Interviewer: This site combines a strand, whose backbone can take hydrogen bonds, with helices rich in nonpolar side chains. How does a small protein satisfy both?

The target is a Nocardia [acyl-carrier-protein] S-malonyltransferase, possibly just one domain: MPDVLVGHSLGEIAALVAGGAFTVGEGAEIVYARSQSLRMAADTGEMFAARCEAQRARALGDLMECDSLVVAVESGSHQTVLSGPLETLSRVETIVREAGLSGSRISSPYPFHSPLLASVAEDFRQRLETNTNLSQRPLRRAVYSPILGRLYNDDDEVAELLASDLVLPVRFRAALRHLHGT

The starting minibinder has 65 residues: RTKTFVIFGSDDGDTATFSVFGFDSEDFKGDVRLEFKYDPDTETVKVTITDLKTGEAFVETYSFN

Here is the predicted structure of the unmutated complex.
């Protein structure tokens, strides 16, 4: 009977709500706070989904010699998401096309899971930590964090963890493999 | 054996939609579609909980302006 909830990006908030850490209304407050903080990052970057595995995407990124360009999401064996500055992603897109590889820009207008969002993450953490309407409760269902690489526990400071979600890579493929193996 | 329930968000920045089996909240119990939608024009988050079996929906809108 053990169920494990797994959220991806914005879905981590929903997973915590479904797992019982927050009410639905508290989930809405967290979503709002996240959206407010993201306004600071308008036009700073985007994401690009390359149809290749993470090792190859990382190699493409290394060619750009840009510390802000990172592997943001390891979605599966045939999809890896890069995140970074707009100009750098345009260069990546050109190389992908010239190499005969497939990929596309992701319509979300933010460089999620990259160091470009560091100030956004700090603002988000502060909004959550100072919000007296939020009351973290013990989970009633297991929630796995692809960012932490483990289950949440009741002692985790969720504000810090959800804020770090904005800047840390999502190892979603590894999370699914771990959960299937247990 | 562990069963994994994957919750995917639509990552356009403003909307996340999930299927949750065995959801149990004050407002709803059962297998549901859970949606959070931020609207920047109104500064609201609309939460929709749709019963996957019956199609009945509970909607609540939270205002932050």
């Amino acid at each position: 009977m053990p169920d494990v909830l797994v959220g991806h990006s914005l879905g981590e908030i929903a997973a915590l709500v479904a797992g019982g850490a927050f009410t639905v209304g508290e989930g809405a407050e967290i979503v709002y706070a996240r959206s407010q903080s993201l306004r600071m990052a308008a036009d700073t970057g985007e994401m690009f989904a390359a149809r290749c595995e993470a090792q190859r995407a990382r190699a493409l990124g290394d060619l750009m010699e840009c510390d802000s360009l990172v592997v943001a999401v390891e979605s599966g064996s045939h999809q890896t998401v890069l995140s970074g500055p707009l100009e750098t992603l345009s260069r990546v897109e050109t190389i992908v096309r010239e190499a005969g590889l497939s990929g596309s820009r992701i319509s979300s207008p933010y460089p999620f899971h990259s160091p470009l969002l560091a100030s956004v993450a700090e603002d988000f953490r502060q909004r959550l930590e100072t919000n007296t309407n939020l009351s973290q409760r013990p989970l009633r269902r297991a929630v796995y964090s692809p960012i932490l690489g483990r289950l949440y526990n009741d002692d985790d400071e969720v504000a810090e963890l959800l804020a770090s979600d904005l800047v840390l890579p999502v190892r979603f493929r590894a999370a699914l493999r771990h959960l299937h193996g247990t | 054996r562990t069963k994994t329930f994957v919750i995917f968000g639509s990552d356009d920045g403003d909307t996340a939609t999930f299927s949750v089996f065995g959801f149990d909240s004050e407002d709803f119990k059962g297998d549901v579609r859970l949606e959070f939608k931020y609207d920047p024009d109104t500064e609201t988050v609309k939460v929709t909980i749709t019963d996957l079996k019956t199609g009945e929906a509970f909607v609540e809108t939270y205002s932050f302006n």

Designer: Every structure and outcome here is a computer prediction, not a measurement. The binder's first strand pairs with the target backbone at V4 and V6, while its later strands cover the target helix bearing A28, V31 and Y32. Each mutant is compared with the parent, the best design so far.

Interviewer: What does D11P/F23Y do in the binder?

Designer: It is predicted to impair binding. Loop residue D11 hydrogen-bonds to target S9 and, through its backbone, S108; proline keeps neither bond. On strand 3, F23 rests against target A18, whereas tyrosine finds no stable partner. Either loss could be responsible.

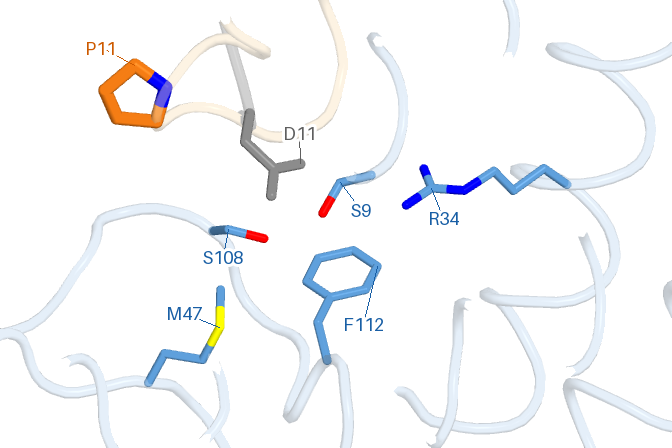
D11P is shown near target S9, R34 and S108, with the old side chain gray, the new one orange and target residues blue. Only one of the repeated predictions is pictured each time, with dashes for its possible hydrogen bonds; a bond that most other predictions lack is treated as absent in the text.

Interviewer: And K3N/D24A?

Designer: Predicted binding is essentially unchanged, so the parent stays. In the opening loop, asparagine trades K3's backbone bonds to target P2 and V4 for one to D3. On strand 3, alanine loses D24's backbone bond to target R140. These peripheral contacts seem to tolerate some rearrangement.

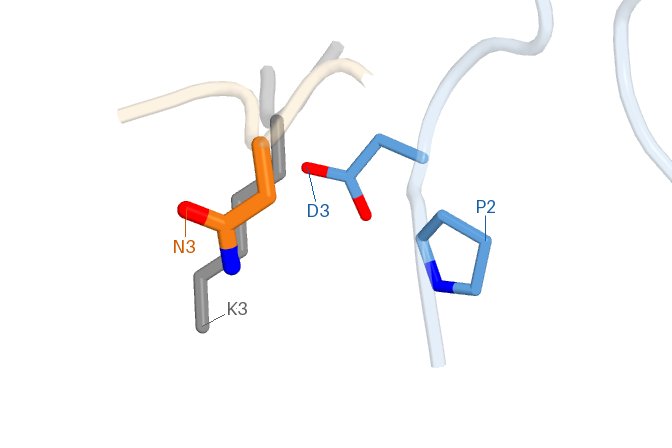
K3N is shown with target P2 and D3.

Interviewer: What about K3I/F36L?

Designer: This mutant is predicted to impair binding. Isoleucine exchanges K3's backbone bonds for nonpolar contact with target V6 and L179. On strand 5, leucine keeps F36's contacts with target A14, G27 and V31 but misses A28. The smaller side chain may fill that space less well, though the whole binder also shifts, blurring the cause.

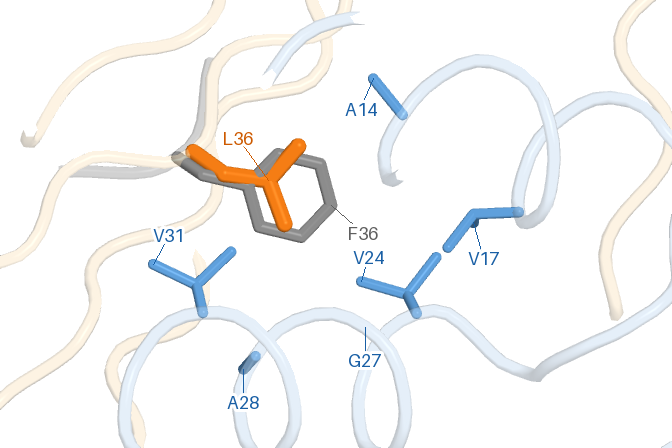
F36L is shown among target A14, G27, A28 and V31.

Interviewer: How does D12E/F64Y fare?

Designer: No real change in binding is predicted, and neither substitution is kept. The longer glutamate settles against target S108, which loop residue D12 only grazes. Near the binder's C-terminus, tyrosine retains F64's packing on target E29 and Y32 and hydrogen-bonds to the E29 backbone, but gives up A28.

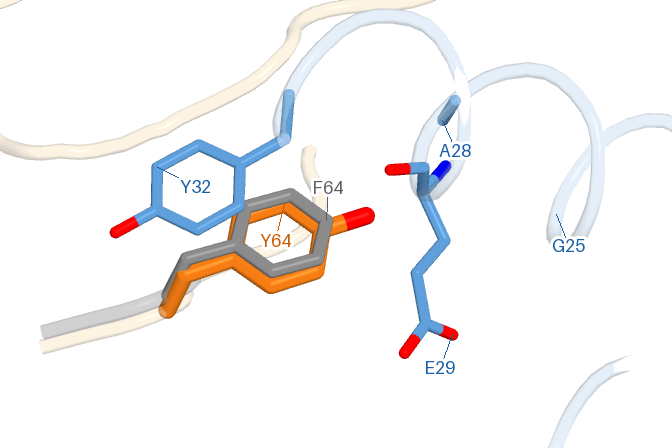
F64Y is shown beside target A28, E29 and Y32.

Interviewer: What happens with G9N/V45Y?

Designer: The pair is predicted to impair binding severely. No reliable bound arrangement emerges, so there are no new contacts to read. In the parent, G9 on strand 1 lies close to target H8, and V45 on strand 6 nestles against target A28, V31 and Y32. Both substitutions add bulk where room may be scarce.

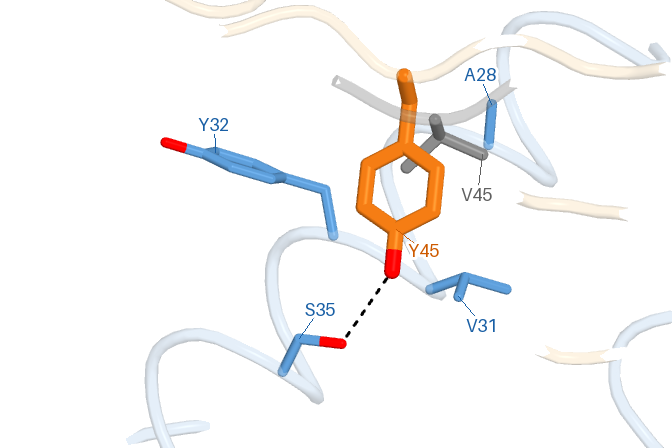
V45Y is shown with target A28, V31, Y32 and S35.

Interviewer: And F21R/F64Y?

Designer: Together they are predicted to improve binding, and this mutant becomes the parent. Loop residue 21 keeps its backbone bond to target R141, and Y64 again bonds to the backbone of target E29. Since F64Y made no difference alongside D12E, arginine may be the contributor, perhaps suiting a loop better than a greasy ring does. The contacts themselves don't explain the gain.

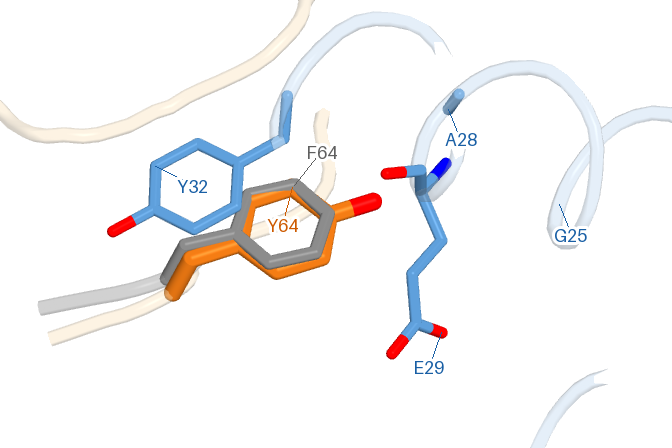
F64Y is shown with target G25, A28, E29 and Y32.

Interviewer: What does D12F/L34Y do?

Designer: The prediction is that it impairs binding. Phenylalanine reaches target M47, V73, I106 and F112, far beyond D12's glancing contacts. On strand 5, tyrosine adds target A18 to L34's contact with A14. But the binder shifts, losing backbone bonds to target S35 and R141 and its F23 contact with A18. The new packing may come at the expense of the overall fit.

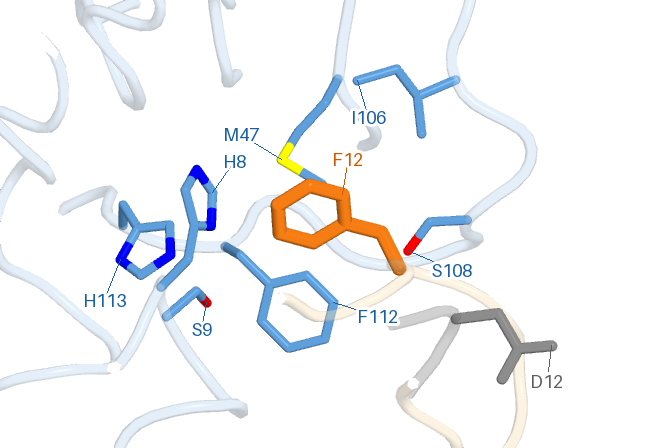
D12F is shown near target M47, I106 and F112.

Interviewer: How about D11W/F18L?

Designer: This one is predicted to improve binding, and both substitutions carry forward. In this parent, D11 touches target L10, bonds to its backbone and forms a salt bridge with R34. Tryptophan instead lies against target H8, M47, V73 and I106, with a backbone bond to S108. On strand 2, leucine moves from F18's target partners L10, G11 and A14 to A14 and A18. Burying a large ring in a mostly nonpolar patch plausibly outweighs the lost salt bridge, though leucine may also help.

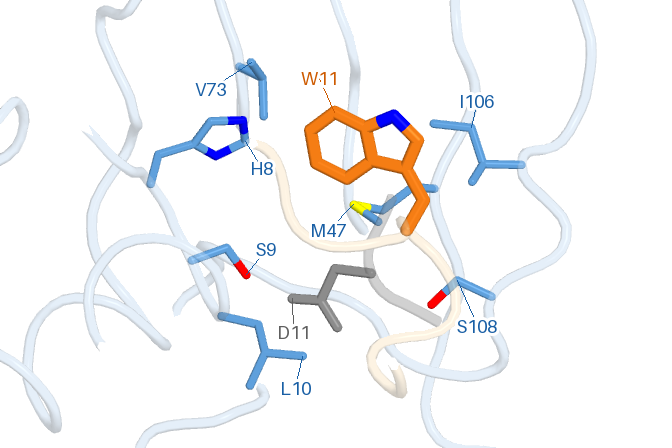
D11W is shown with target H8, M47, V73, I106 and S108.

Interviewer: What comes of T2G/F23Y?

Designer: It is predicted to impair binding. Glycine removes T2's packing against target V4 and probably loosens the opening loop. Y23 touches target A18 just as phenylalanine does, so contacts reveal no penalty there. Both mutants carrying F23Y fall behind, possibly because its hydroxyl suits that nonpolar spot poorly, but each includes another substitution.

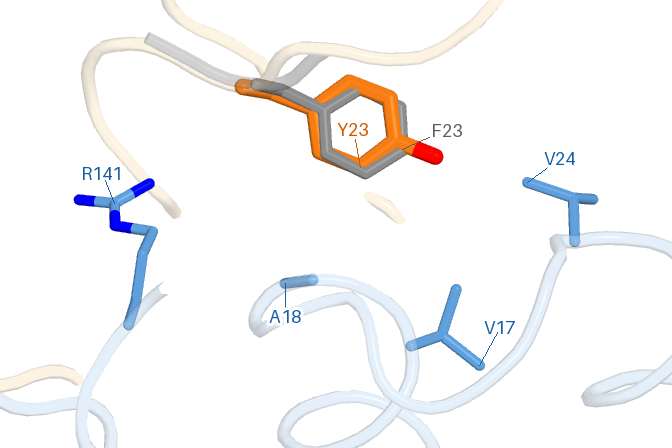
F23Y is shown near target V17, A18 and V24.

Interviewer: And K3I/Y64M?

Designer: These too are predicted to impair binding. Isoleucine touches target D3 but loses K3's backbone bond to V4. Methionine contacts target A28, E29 and Y32 without tyrosine's hydrogen bond, and binder E43 loses its bond to Y32. A flexible chain may support this helix less well than a flat ring.

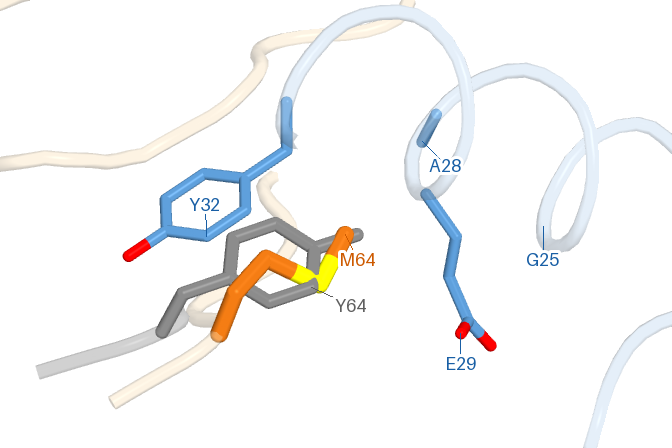
Y64M is shown beside target A28, E29 and Y32.

Interviewer: What about V45Y/Y62S?

Designer: They are predicted to impair binding drastically, leaving no credible docked structure. Serine removes the strand 7 ring that covers target G25 and A28, while tyrosine replaces the compact valine facing A28, V31 and Y32. Both V45Y mutants collapse this way, which suggests crowding at binder position 45, although the substitution never appears alone.

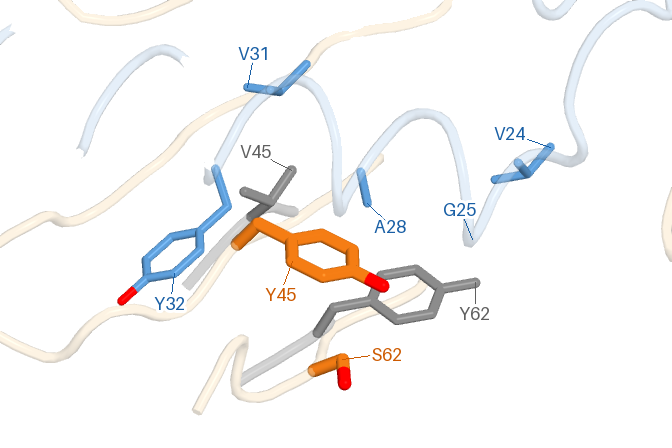
V45Y/Y62S is laid onto the parent's pose beside target G25, A28, V31 and Y32.

Interviewer: How does D14N/T15I fare?

Designer: Binding is predicted to stay about level, and the parent stands. Binder positions 14 and 15, where a loop enters strand 2, only brush target L10 before and after, with asparagine also skimming S35. Removing a charge and adding a nonpolar group probably matter little with so little surface in contact.

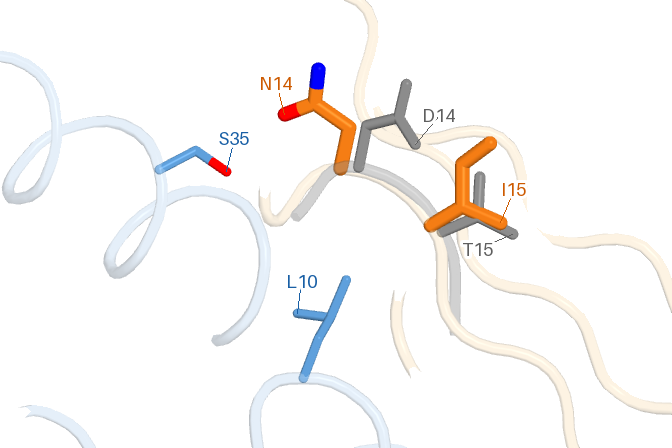
D14N/T15I is shown near target L10 and S35.

Interviewer: What does A16V/Y64M do?

Designer: It is predicted to impair binding sharply. On strand 2, valine touches target L10 as alanine does, and M64 again lacks the hydrogen bond to target E29. Meanwhile binder W11 loses target H8, I106 and its backbone bond to S108. The branched valine may push the nearby loop out of place, though methionine could share the blame.

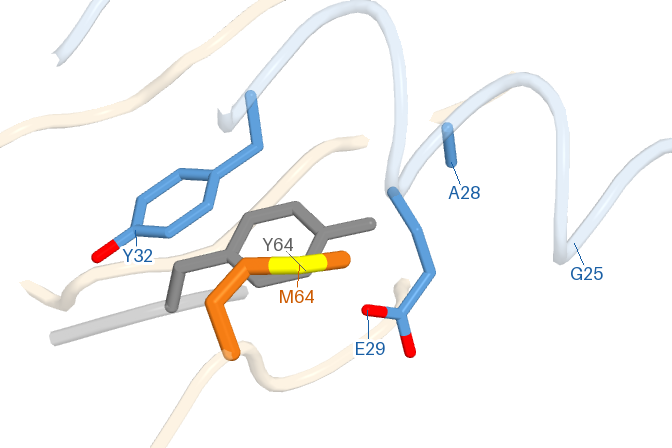
Y64M is shown with target G25, A28, E29 and Y32.

Interviewer: And D12R/G22Q?

Designer: This pair of loop substitutions is predicted to impair binding. Arginine merely skims target S107, where D12 skims S107, S108 and P109. Glutamine gains a backbone bond to target R141, while binder L34 loses target V17. These small changes offer no clear explanation, though glycine may accommodate its turn more easily.

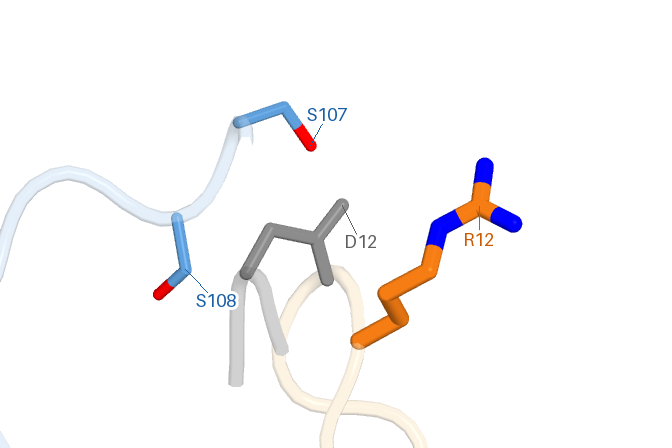
D12R is shown beside target S107 and S108.

Interviewer: What happens with I7A/Y64F?

Designer: This mutant is predicted to improve binding greatly and becomes the parent. On strand 1, I7 packs against target G11 and A15. Alanine keeps G11 and makes backbone bonds to target V6 and H8, so a smaller side chain may let the strands pair more closely. Restoring F64 trades the hydrogen bond to target E29 for packing on A28. The earlier mutants with F64Y showed no penalty, which points toward alanine without isolating it.

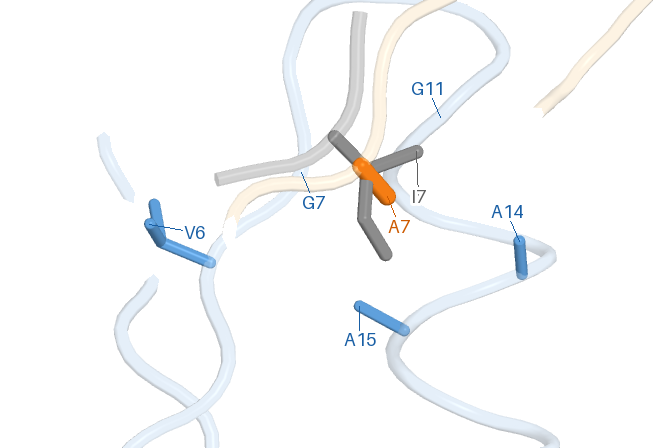
I7A is shown with target V6, G7, G11, A14 and A15.

Interviewer: How about T2N/A7S?

Designer: Here the substitutions are predicted to impair binding heavily. Asparagine loses T2's packing on target V4. Serine only grazes target H8, giving up A7's backbone bonds and its contact with G11. Binder K3 and F5 also lose their backbone bonds to target V4. Smallness alone may not suffice at position 7, since burying a hydroxyl is costly, but T2N could also fray the pairing.

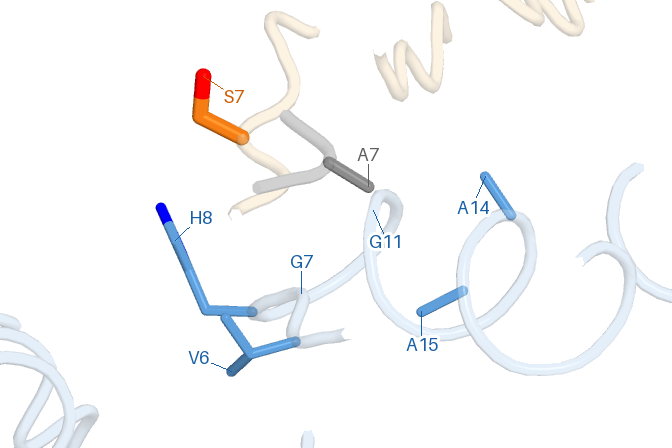
A7S is shown with target V6, H8 and G11.

Interviewer: And F23K/F64M?

Designer: They are predicted to impair binding by a wide margin. Lysine abandons F23's contact with target A18 and only brushes L179 and H180. Methionine keeps target E29 and Y32 but loses A28. Elsewhere, binder W11 slips off target M47 and I106, and R21 loses a salt bridge to target D3. Replacing both rings seems to unsettle the wider interface.

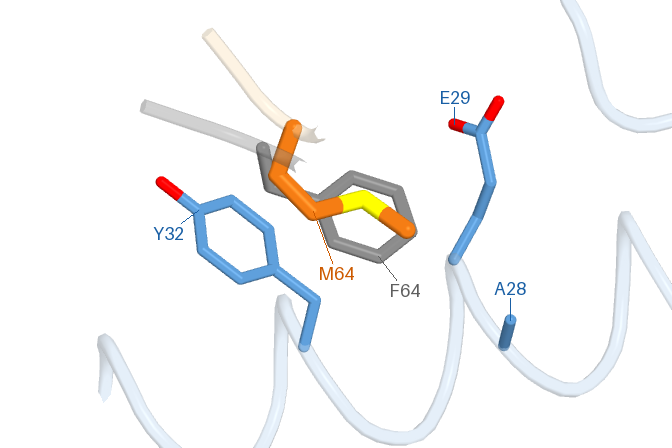
F64M is shown beside target A28, E29 and Y32.

Interviewer: Which design comes out best overall?

Designer: The one carrying I7A/D11W/F18L/F21R, with position 64 back at phenylalanine. It is predicted to bind far better than the starting design, with a confidently modelled interface.

Its sequence is: RTKTFVAFGSWDGDTATLSVRGFDSEDFKGDVRLEFKYDPDTETVKVTITDLKTGEAFVETYSFN

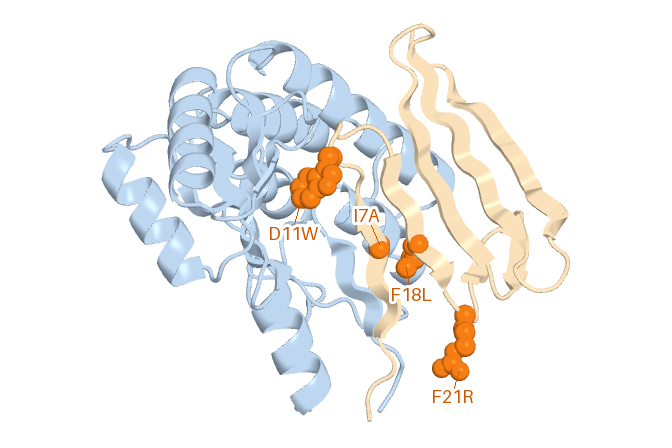
The whole final complex is shown with the target pale blue, the binder pale orange and side chains that differ from the start as orange spheres.

Interviewer: So what does this target want from a binder?

Designer: Substitutions come in pairs, so individual preferences are inferences. The predictions favor continuous backbone pairing of binder K3, F5, A7 and G9 with target V4, V6 and H8, with a small nonpolar side chain at position 7. They favor tryptophan at 11 against target M47 and I106, alanine at 16 against L10, leucine at 18 against A14, and phenylalanine at 23 against A18. Arginine at 21 can pair with target D3.

Along the target helix from G25 to Q36, the favored binder surface sets compact V45 among aromatic F36, Y38, Y62 and F64, with E43 hydrogen-bonding to target Y32. The predictions argue against bulk at 45 or 16, polar groups at 7 or 23, methionine at 64, and extra packing that displaces the binder from its existing contacts.